# Fitting a helical minibinder to a DUF4143 domain

How can a small protein cover a patch of greasy side chains while also satisfying the polar groups and opposite charges around its edge? That is the problem posed by this site on a DUF4143 domain-containing protein from Methanomicrobia.

Target sequence: MRYLEDTYLVFHLDRFSFKQREQIKSPKKVYAVDTGMVNALAFTFSENIGKLMENTVAVELLRQRSGSGSRLELYYWKDQQHREVDFVIKEGADVARLIQACYDIDDPKTKERELKSLVRAAGELDCRDLLVITWDWECDEEFKGGDIRFVPLWQWLQG

Starting binder, 64 residues: NEEEEDIEKYLLLQHFLEGFRLFARKNGDSEKVKDVHEKFMKLYKKDIEKAREFVKEEVLKKIQ

Co-folded model of the target and the binder:
């Protein structure tokens, strides 16, 4: 029982922090890797398409990390004002990319919140590669000094 | 009952996204991948039984 549970059934994503103590105290985000486990964990995820889309992105990023020979590290970012970025891709000492998964990008309030969080994290982490994965919208946009790419999920999943 | 239908609809969307991730990676035809994504969502919003059949025939069978 225990051995199967330790092998890629769920993926825990740590909070990014420069201080290890803060990282240890922070909640981990949980994503489902196995379809069978996703059915069993239905109560862990919201019933909305945005959370399912975010989980799809998490699983693909885990695949990319595994293919990198552990060169890539994955985190989420959250600050004291509860602004949040879904995925932080760290490559060696550098934060290589910041990723939001956003289904409701056509809602102006949601879009502004997602982009403000993304640009705030970009400044804190010194990262210029800013990506928003959307359901079906493709755009390049400058927001508050950050150049942001919006890429549809289907296109991003192709690689 | 409505609660069971909502759960079933949620699980179908989950099933689509997992299969679609594999389908998109293995399929080199970007216009086909985009088309499958768009058609699923149209069916999912209008006719859940047709959406279920679409996932089986156009996504899950195609990744085997």
């Amino acid at each position: 029982m225990r051995y199967l549970e330790d092998t890629y059934l769920v993926f825990h994503l740590d909070r990014f922090s420069f201080k290890q103590r803060e990282q240890i105290k922070s909640p981990k985000k949980v994503y489902a890797v196995d379809t069978g486990m996703v059915n069993a964990l239905a109560f862990t995820f919201s019933e909305n398409i945005g959370k399912l889309m975010e989980n799809t992105v998490a699983v693909e990023l885990l695949r990319q990390r595994s293919g990198s020979g552990s060169r890539l590290e994955l985190y989420y970012w959250k600050d004291q004002q509860h602004r949040e970025v879904d995925f932080v891709i760290k490559e060696g000492a550098d934060v290589a990319r910041l990723i939001q998964a956003c289904y409701d990008i056509d809602d102006p309030k949601t879009k502004e919140r997602e982009l403000k969080s993304l640009v705030r994290a970009a400044g804190e982490l010194d990262c210029r590669d800013l990506l928003v994965i959307t359901w079906d919208w493709e755009c390049d946009e400058e927001f508050k000094g950050g150049d942001i790419r919006f890429v549809p999920l289907w296109q991003w999943l192709q690689g | 009952n409505e609660e069971e239908e909502d759960i079933e609809k949620y699980l179908l969307l989950q099933h689509f996204l997992e299969g679609f991730r594999l389908f998109a990676r293995k399929n080199g035809d970007s216009e086909k991948v985009k088309d499958v994504h768009e058609k699923f969502m149209k069916l999912y919003k209008k006719d859940i039984e047709k959406a279920r059949e679409f996932v089986k025939e156009e996504v899950l069978k195609k990744i085997q």

The binder's first helix lies across the target's Leu52 and runs toward its Glu60 and Arg63, while the second faces the target's Trp135 and Trp154. All structures and effects here come from computational prediction of the interface, and none has been confirmed by experiment.

Each candidate is made from the running best, initially the starting binder, and compared with it. Mutated residues always belong to the binder, and the partners they touch to the target.

## Arg21Ala

Arg21, on the first helix, lies against the target's Thr56, Val59, Glu60 and Leu157, forming a salt bridge with Glu60 despite the nearby positive charge of Arg63.

Shortening it is predicted to diminish binding. Alanine reaches only Leu157, so the lost packing and salt bridge probably outweigh any relief from repulsion.

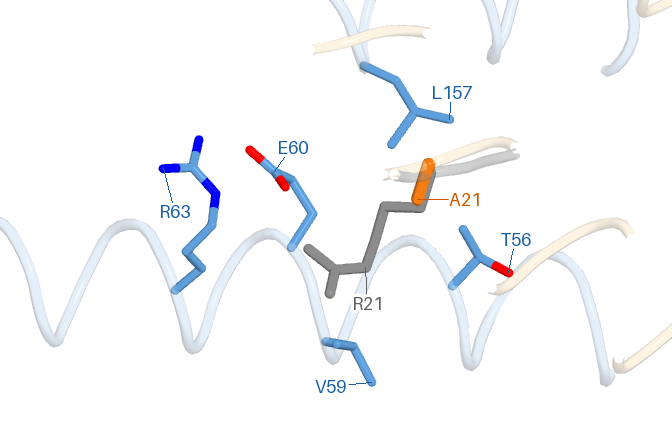
Arg21Ala beside the target's Thr56, Val59, Glu60, Arg63 and Leu157, with the old side chain gray, the new one orange and target residues blue. Throughout, dashed lines are the polar contacts of just the one model drawn; some don't hold up in repeat predictions, and the text doesn't count them.

## Glu18Gln + Arg25Ile

On the same helix, Glu18 touches the target's Thr35, while Arg25 pairs with Glu60 and rests against Arg63.

The predicted effect is strongly negative, and no reliable binding arrangement emerges. Isoleucine cannot form the salt bridge, though the glutamine could also contribute.

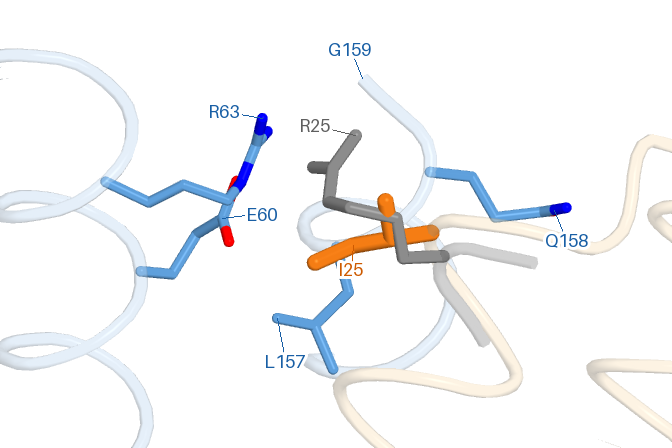
Arg25Ile near the target's Glu60, Arg63 and Leu157.

## Phe20Val + Met41Tyr

Phe20 on the first helix contacts the target's Trp154 and Leu157. Met41 on the second contacts Ile49 and Trp135.

This pair is expected to hurt considerably. Tyr41 keeps methionine's partners and adds a hydrogen bond to the target's Tyr103, but Val20 loses Leu157. Elsewhere, the binder's Glu18 trades Thr35 for a salt bridge with Arg63, and its Arg21 leaves Thr56 and Val59. The first helix may have shifted, though neither mutation can be singled out.

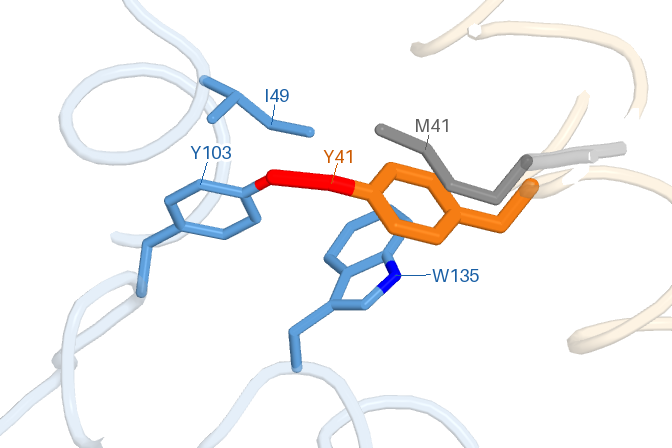
Met41Tyr with the target's Ile49, Tyr103 and Trp135.

## Leu13Pro + Phe16Glu + Leu17Glu + Glu18Ala

Leu13 and Leu17 share the target's Leu52, also touching Ile49 and Trp135 respectively. Phe16 has no consistent partner, and Glu18 meets Thr35.

The combination is predicted to diminish binding sharply, leaving the binder's placement uncertain. Proline disrupts helical hydrogen bonding and glutamate is costly to bury, so several causes are plausible.

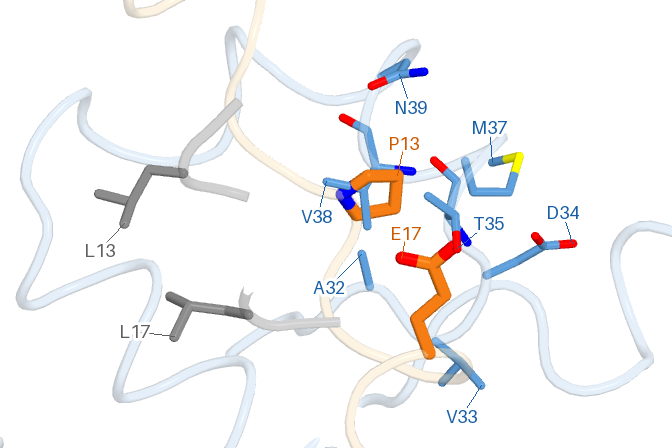
Leu17Glu and Leu13Pro, overlaid on the running best's pose, with target residues including Thr35, Val38 and Asn39.

## Phe20Glu

Here the only change is to the ring that sits against the target's Trp154 and Leu157.

A large loss of affinity is expected, with no dependable model of the complex. A carboxylate here would probably give up water without finding a compensating charge, which suggests that this patch needs a hydrophobic partner.

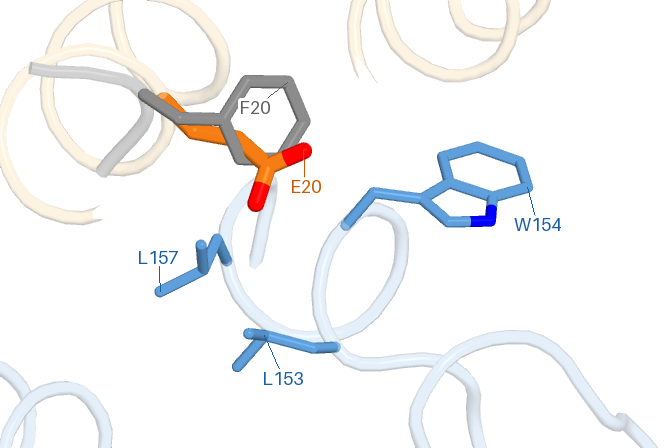
Phe20Glu facing the target's Leu153, Trp154 and Leu157.

## Lys34His

Lys34, on the second helix, lies along the target's Trp154.

The predicted effect is negative. Histidine still touches Trp154, but the binder's Glu38 now sits near the like-charged target residue Asp136. Lysine's long, flexible chain and positive charge may suit the tryptophan ring better.

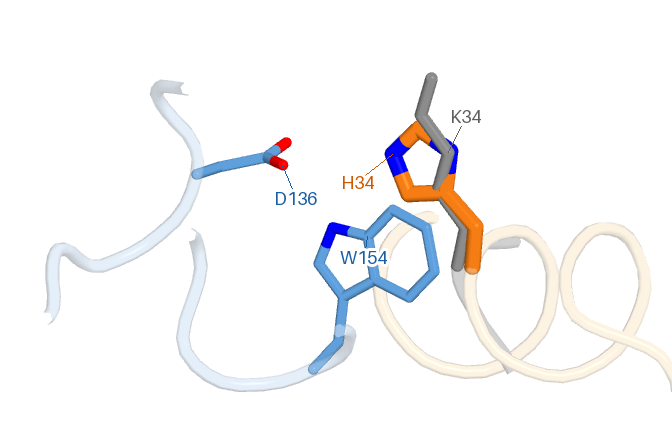
Lys34His with the target's Asp136 and Trp154.

## Phe16Ile + Leu17Val

Phe16 makes no lasting target contact, whereas Leu17 spans the target's Leu52 and Trp135.

These mutations are expected to reduce affinity greatly, and the binder has no well-defined placement. Both keep hydrophobic character but branch close to the backbone, which helices tend to disfavor. Valine may also be too short to fill leucine's space.

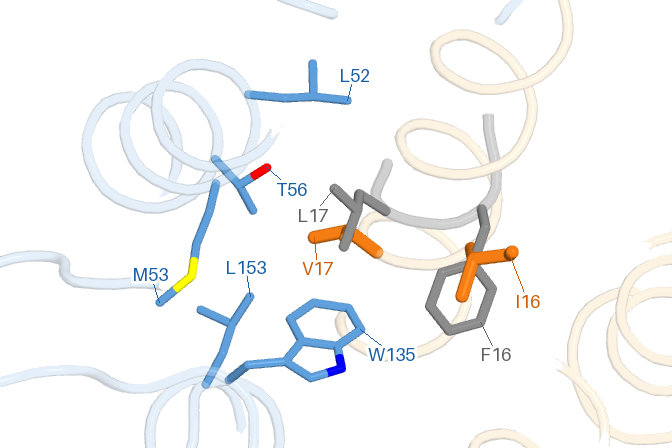
Leu17Val and Phe16Ile near the target's Leu52, Met53, Thr56, Trp135 and Leu153.

## Gln14Ile + Ser30Phe + Lys34Phe + His37Phe

Gln14 touches the target's Val38 and Leu52. On the second helix, Ser30 hydrogen-bonds to Gln158, Lys34 meets Trp154, and His37 contacts both Trp135 and Trp154.

The set is expected to hurt badly, and its docking is unresolved. So much added bulk may crowd the interface, and the serine's hydrogen bond is forfeited, but the individual effects cannot be separated.

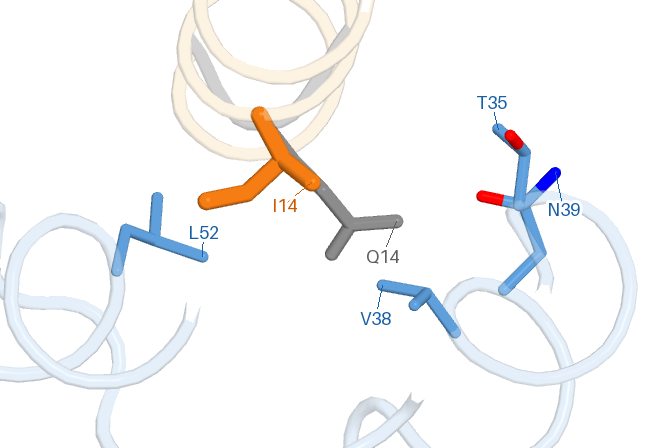
Gln14Ile, overlaid on the running best's pose, beside the target's Thr35, Val38, Asn39 and Leu52.

## Tyr10Arg + Arg21Leu + Lys34Leu + His37Val

Tyr10, on the first helix, hydrogen-bonds to the backbone of the target's Ser46 and touches Glu47 and Leu52. Arg21 pairs with Glu60, while Lys34 and His37 flank Trp154.

Binding is predicted to diminish steeply, with no trustworthy contacts to inspect. Removing rings and a salt bridge together probably weakens the hold of both helices.

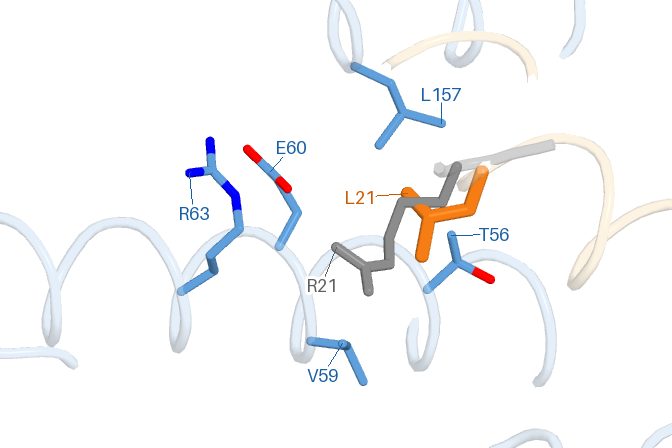
Arg21Leu among the target's Thr56, Val59, Glu60, Arg63 and Leu157.

## Leu11Phe + Leu13Phe + Glu18Leu + Arg25Met

Along the first helix, Leu11 grazes the target's Asn39, Leu13 contacts Ile49 and Leu52, Glu18 meets Thr35, and Arg25 pairs with Glu60.

The predicted effect is heavily negative, and the complex is poorly determined. The larger rings may not fit, or the lost charges may matter. Added hydrophobic surface is no guarantee of a better interface.

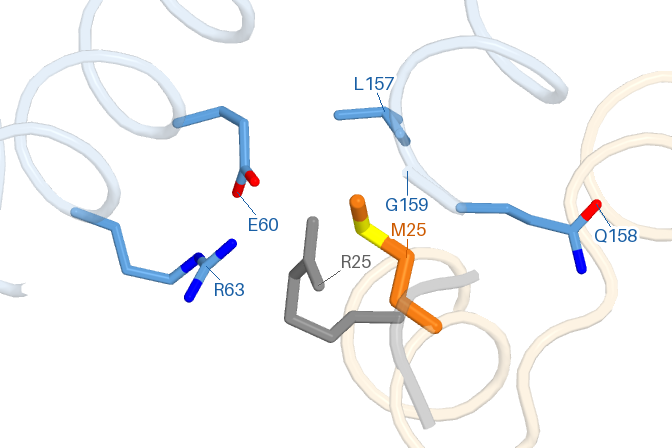
Arg25Met, overlaid on the running best's pose, near the target's Glu60, Arg63 and Leu157.

## Tyr10Arg + Leu17Ala + Glu18Ala + Arg21Lys

Tyr10 sits at the target's Ser46 loop, Leu17 against Leu52 and Trp135, Glu18 at Thr35, and Arg21 at Glu60.

Together these are expected to reduce affinity severely, and no credible arrangement is found. Lysine preserves the charge at position 21, but that probably cannot offset the packing removed elsewhere along the helix.

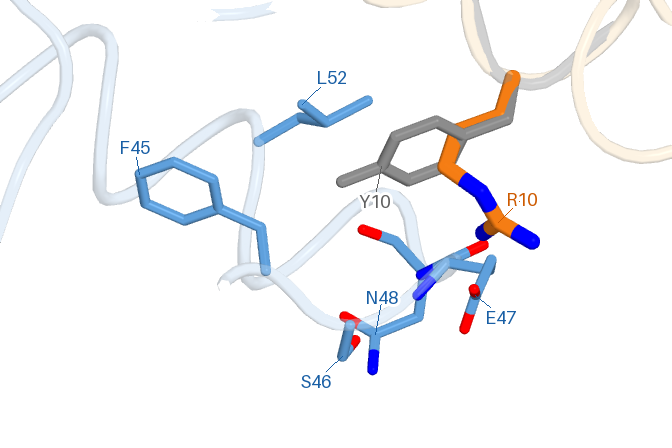
Tyr10Arg, overlaid on the running best's pose, by the target's Phe45, Ser46, Glu47, Asn48 and Leu52.

## Gln14Met

Gln14 holds a polar amide beside the target's nonpolar Val38 and Leu52.

Predicted binding is essentially unchanged. Methionine keeps Leu52 but loses Val38, and the binder's Asp6 approaches the like-charged target residue Glu47. The amide seems dispensable, yet a greasier chain of similar length offers no evident advantage. The starting binder remains the running best.

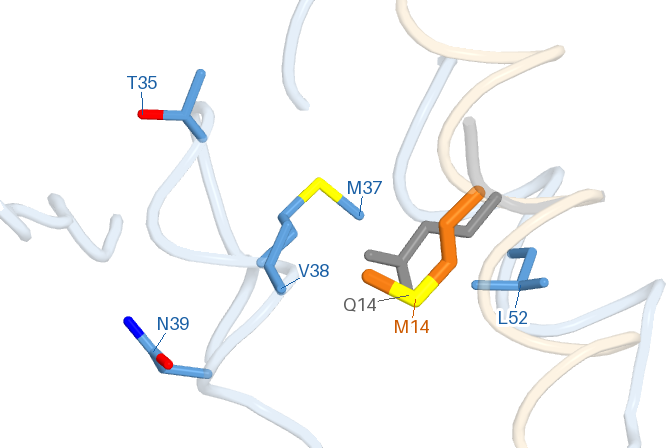
Gln14Met beside the target's Thr35, Val38, Asn39 and Leu52.

## Tyr10Trp + Lys34Ile

Tyr10 contacts the target's Ser46, Glu47 and Leu52, and Lys34 rests on Trp154.

The pair is predicted to diminish binding greatly, with the binder's position left in doubt. Tryptophan may be too large for the loop, or isoleucine may be a poor substitute for lysine's flexible chain.

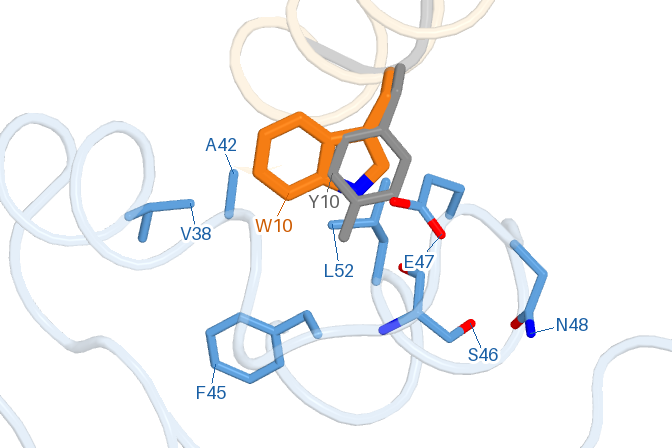
Tyr10Trp, overlaid on the running best's pose, near the target's Ala42, Phe45, Ser46, Glu47 and Leu52.

## Phe16Val + Asp29Met

Phe16 has no regular target partner, and Asp29, in the loop between the helices, only brushes the target's Gln158.

The predicted effect is nevertheless strongly negative, and no convincing complex forms in the model. Target contacts do not explain this. One possibility is that these residues support the binder's own fold.

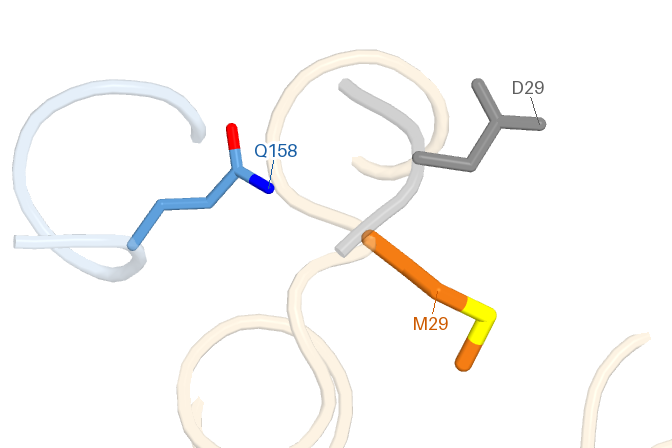
Asp29Met, overlaid on the running best's pose, with the target's Gln158.

## Gln14Ile + Arg21Tyr + Ala24Gln + Arg25Glu

Gln14 touches the target's Val38 and Leu52, Ala24 sits against Leu157, and both arginines pair with Glu60.

This candidate is expected to hurt substantially, and its binding mode is uncertain. It removes the salt bridges and puts a negative charge near the target's Glu60, a likely liability, although the other side chains may also fit poorly.

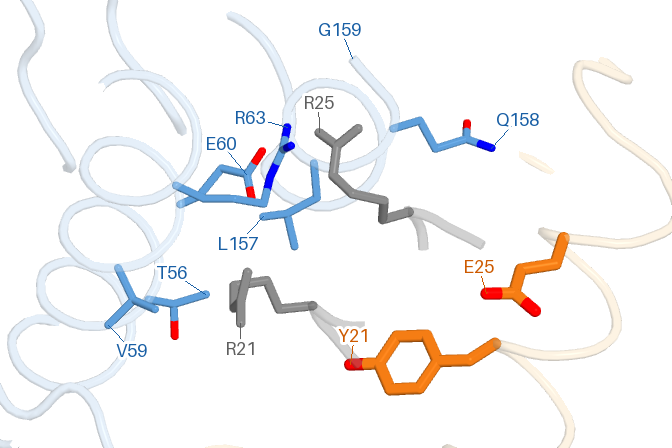
Arg21Tyr and Arg25Glu, overlaid on the running best's pose, near the target's Glu60, Arg63 and Leu157.

## Lys34Val

This candidate changes only the lysine lying along the target's Trp154.

Affinity is expected to drop far below that of the running best, with no reliable placement. Valine is short, uncharged and less comfortable in a helix. As with histidine, the loss of lysine's reach and charge may be responsible.

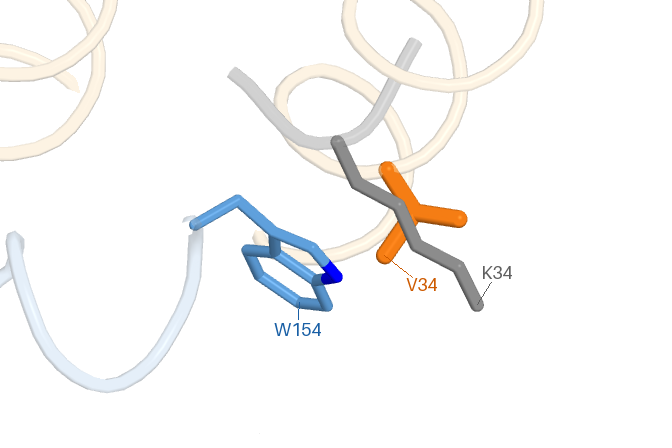
Lys34Val next to the target's Trp154.

## Gln14Ala

Gln14 points from the first helix toward the target's Val38 and Leu52.

Trimming it is predicted to boost binding, and this candidate becomes the running best. Alanine keeps both partners, while the binder's Tyr10 gains the target's Asn48 and its His15 gains Thr35. Since methionine made little difference, small size probably matters more than hydrophobicity: a helix-favoring methyl group may let the helix settle more snugly.

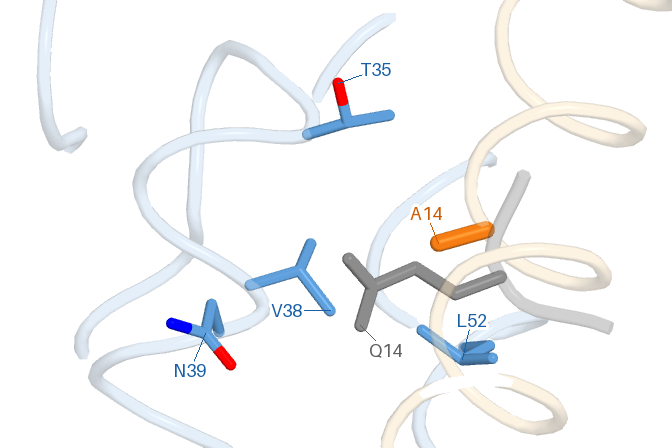
Gln14Ala beside the target's Thr35, Val38, Asn39 and Leu52.

## Leu11Glu + Met41Phe

In the running best, which now carries Ala14, Leu11 touches the target's Val38 and Asn39, and Met41 touches Trp135.

The pair is expected to enhance affinity, so both mutations are carried forward. Glu11 retains only Asn39, while Phe41 reaches Ile49, Tyr103 and Trp135. A ring plausibly fills this aromatic corner better, but glutamate's share is unknown. Tyrosine reached the same partners earlier, though its candidate also lacked Phe20.

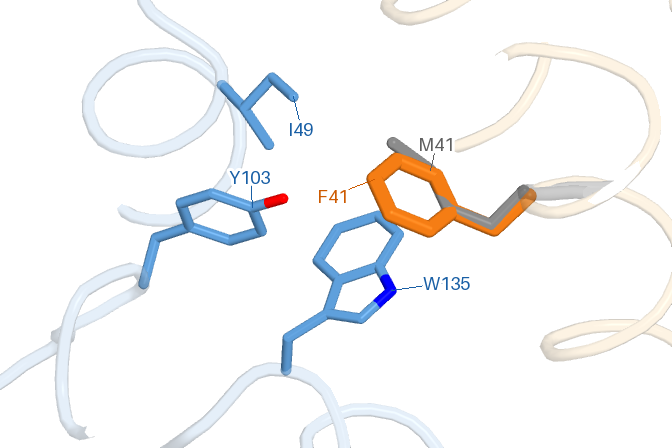
Met41Phe with the target's Ile49, Tyr103 and Trp135.

## Tyr10Phe + Asn27Glu + His37Phe + Glu38Arg

In the running best, Tyr10 contacts the target's Ala42, Asn48 and Leu52. Asn27, in the loop, makes a backbone hydrogen bond to Gln158. His37 touches Trp135 and Trp154, and Glu38 has no consistent partner.

The predicted effect is positive, making this the running best. Phe10 adds the target's Phe45 and Glu47, Phe37 adds Leu153, and Arg38 forms a salt bridge with Asp136, while Glu27 only skims Gln158. Broader nonpolar contact and complementary charge probably help, but no mutation is isolated. His37Phe also appeared in a candidate predicted to fare much worse, so a group's result is no verdict on each member.

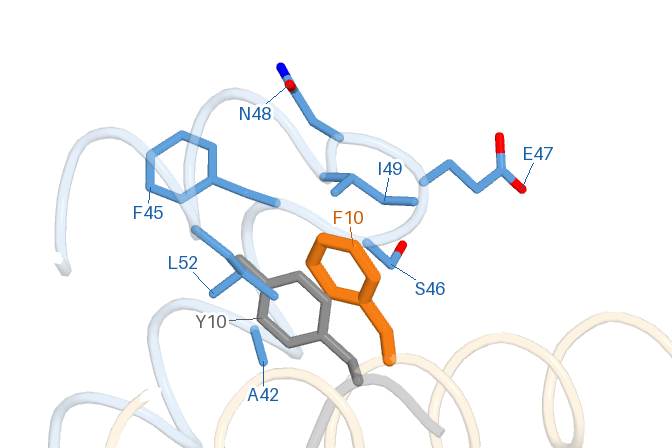
Tyr10Phe among the target's Ala42, Phe45, Glu47, Asn48 and Leu52.

## The resulting design

The overall best carries Tyr10Phe + Leu11Glu + Gln14Ala + Asn27Glu + His37Phe + Glu38Arg + Met41Phe. Its interface is modelled with confidence, and it is predicted to bind far better than the starting binder.

Final sequence: NEEEEDIEKFELLAHFLEGFRLFARKEGDSEKVKDVFRKFFKLYKKDIEKAREFVKEEVLKKIQ

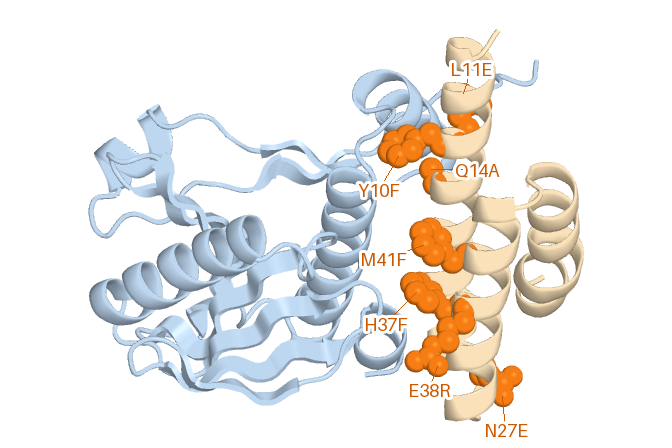
The whole final complex, with the target pale blue, the binder pale orange and side chains that differ from the start as orange spheres.

## What this target wants

On the binder's first helix, the predictions favor a hydrophobic face: Phe10, Leu13 and Leu17 around the target's Leu52, a small alanine at 14, and Phe20 against the target's Trp154 and Leu157. They also favor keeping Arg21, which combines packing with a salt bridge to the target's Glu60.

On the second helix, they favor Lys34 along the target's Trp154, phenylalanines at 37 and 41 around its Trp135, and Arg38 opposite its Asp136. The evidence is most direct at binder positions 14, 20, 21 and 34, which were changed singly.

The predictions argue against a negative charge at 20, truncation at 21, and histidine or valine at 34. More tentatively, they discourage proline or backbone-adjacent branching in the contact helices, wholesale addition of greasy bulk, and treating a residue such as the binder's Phe16 as free to change simply because it makes little contact with the target.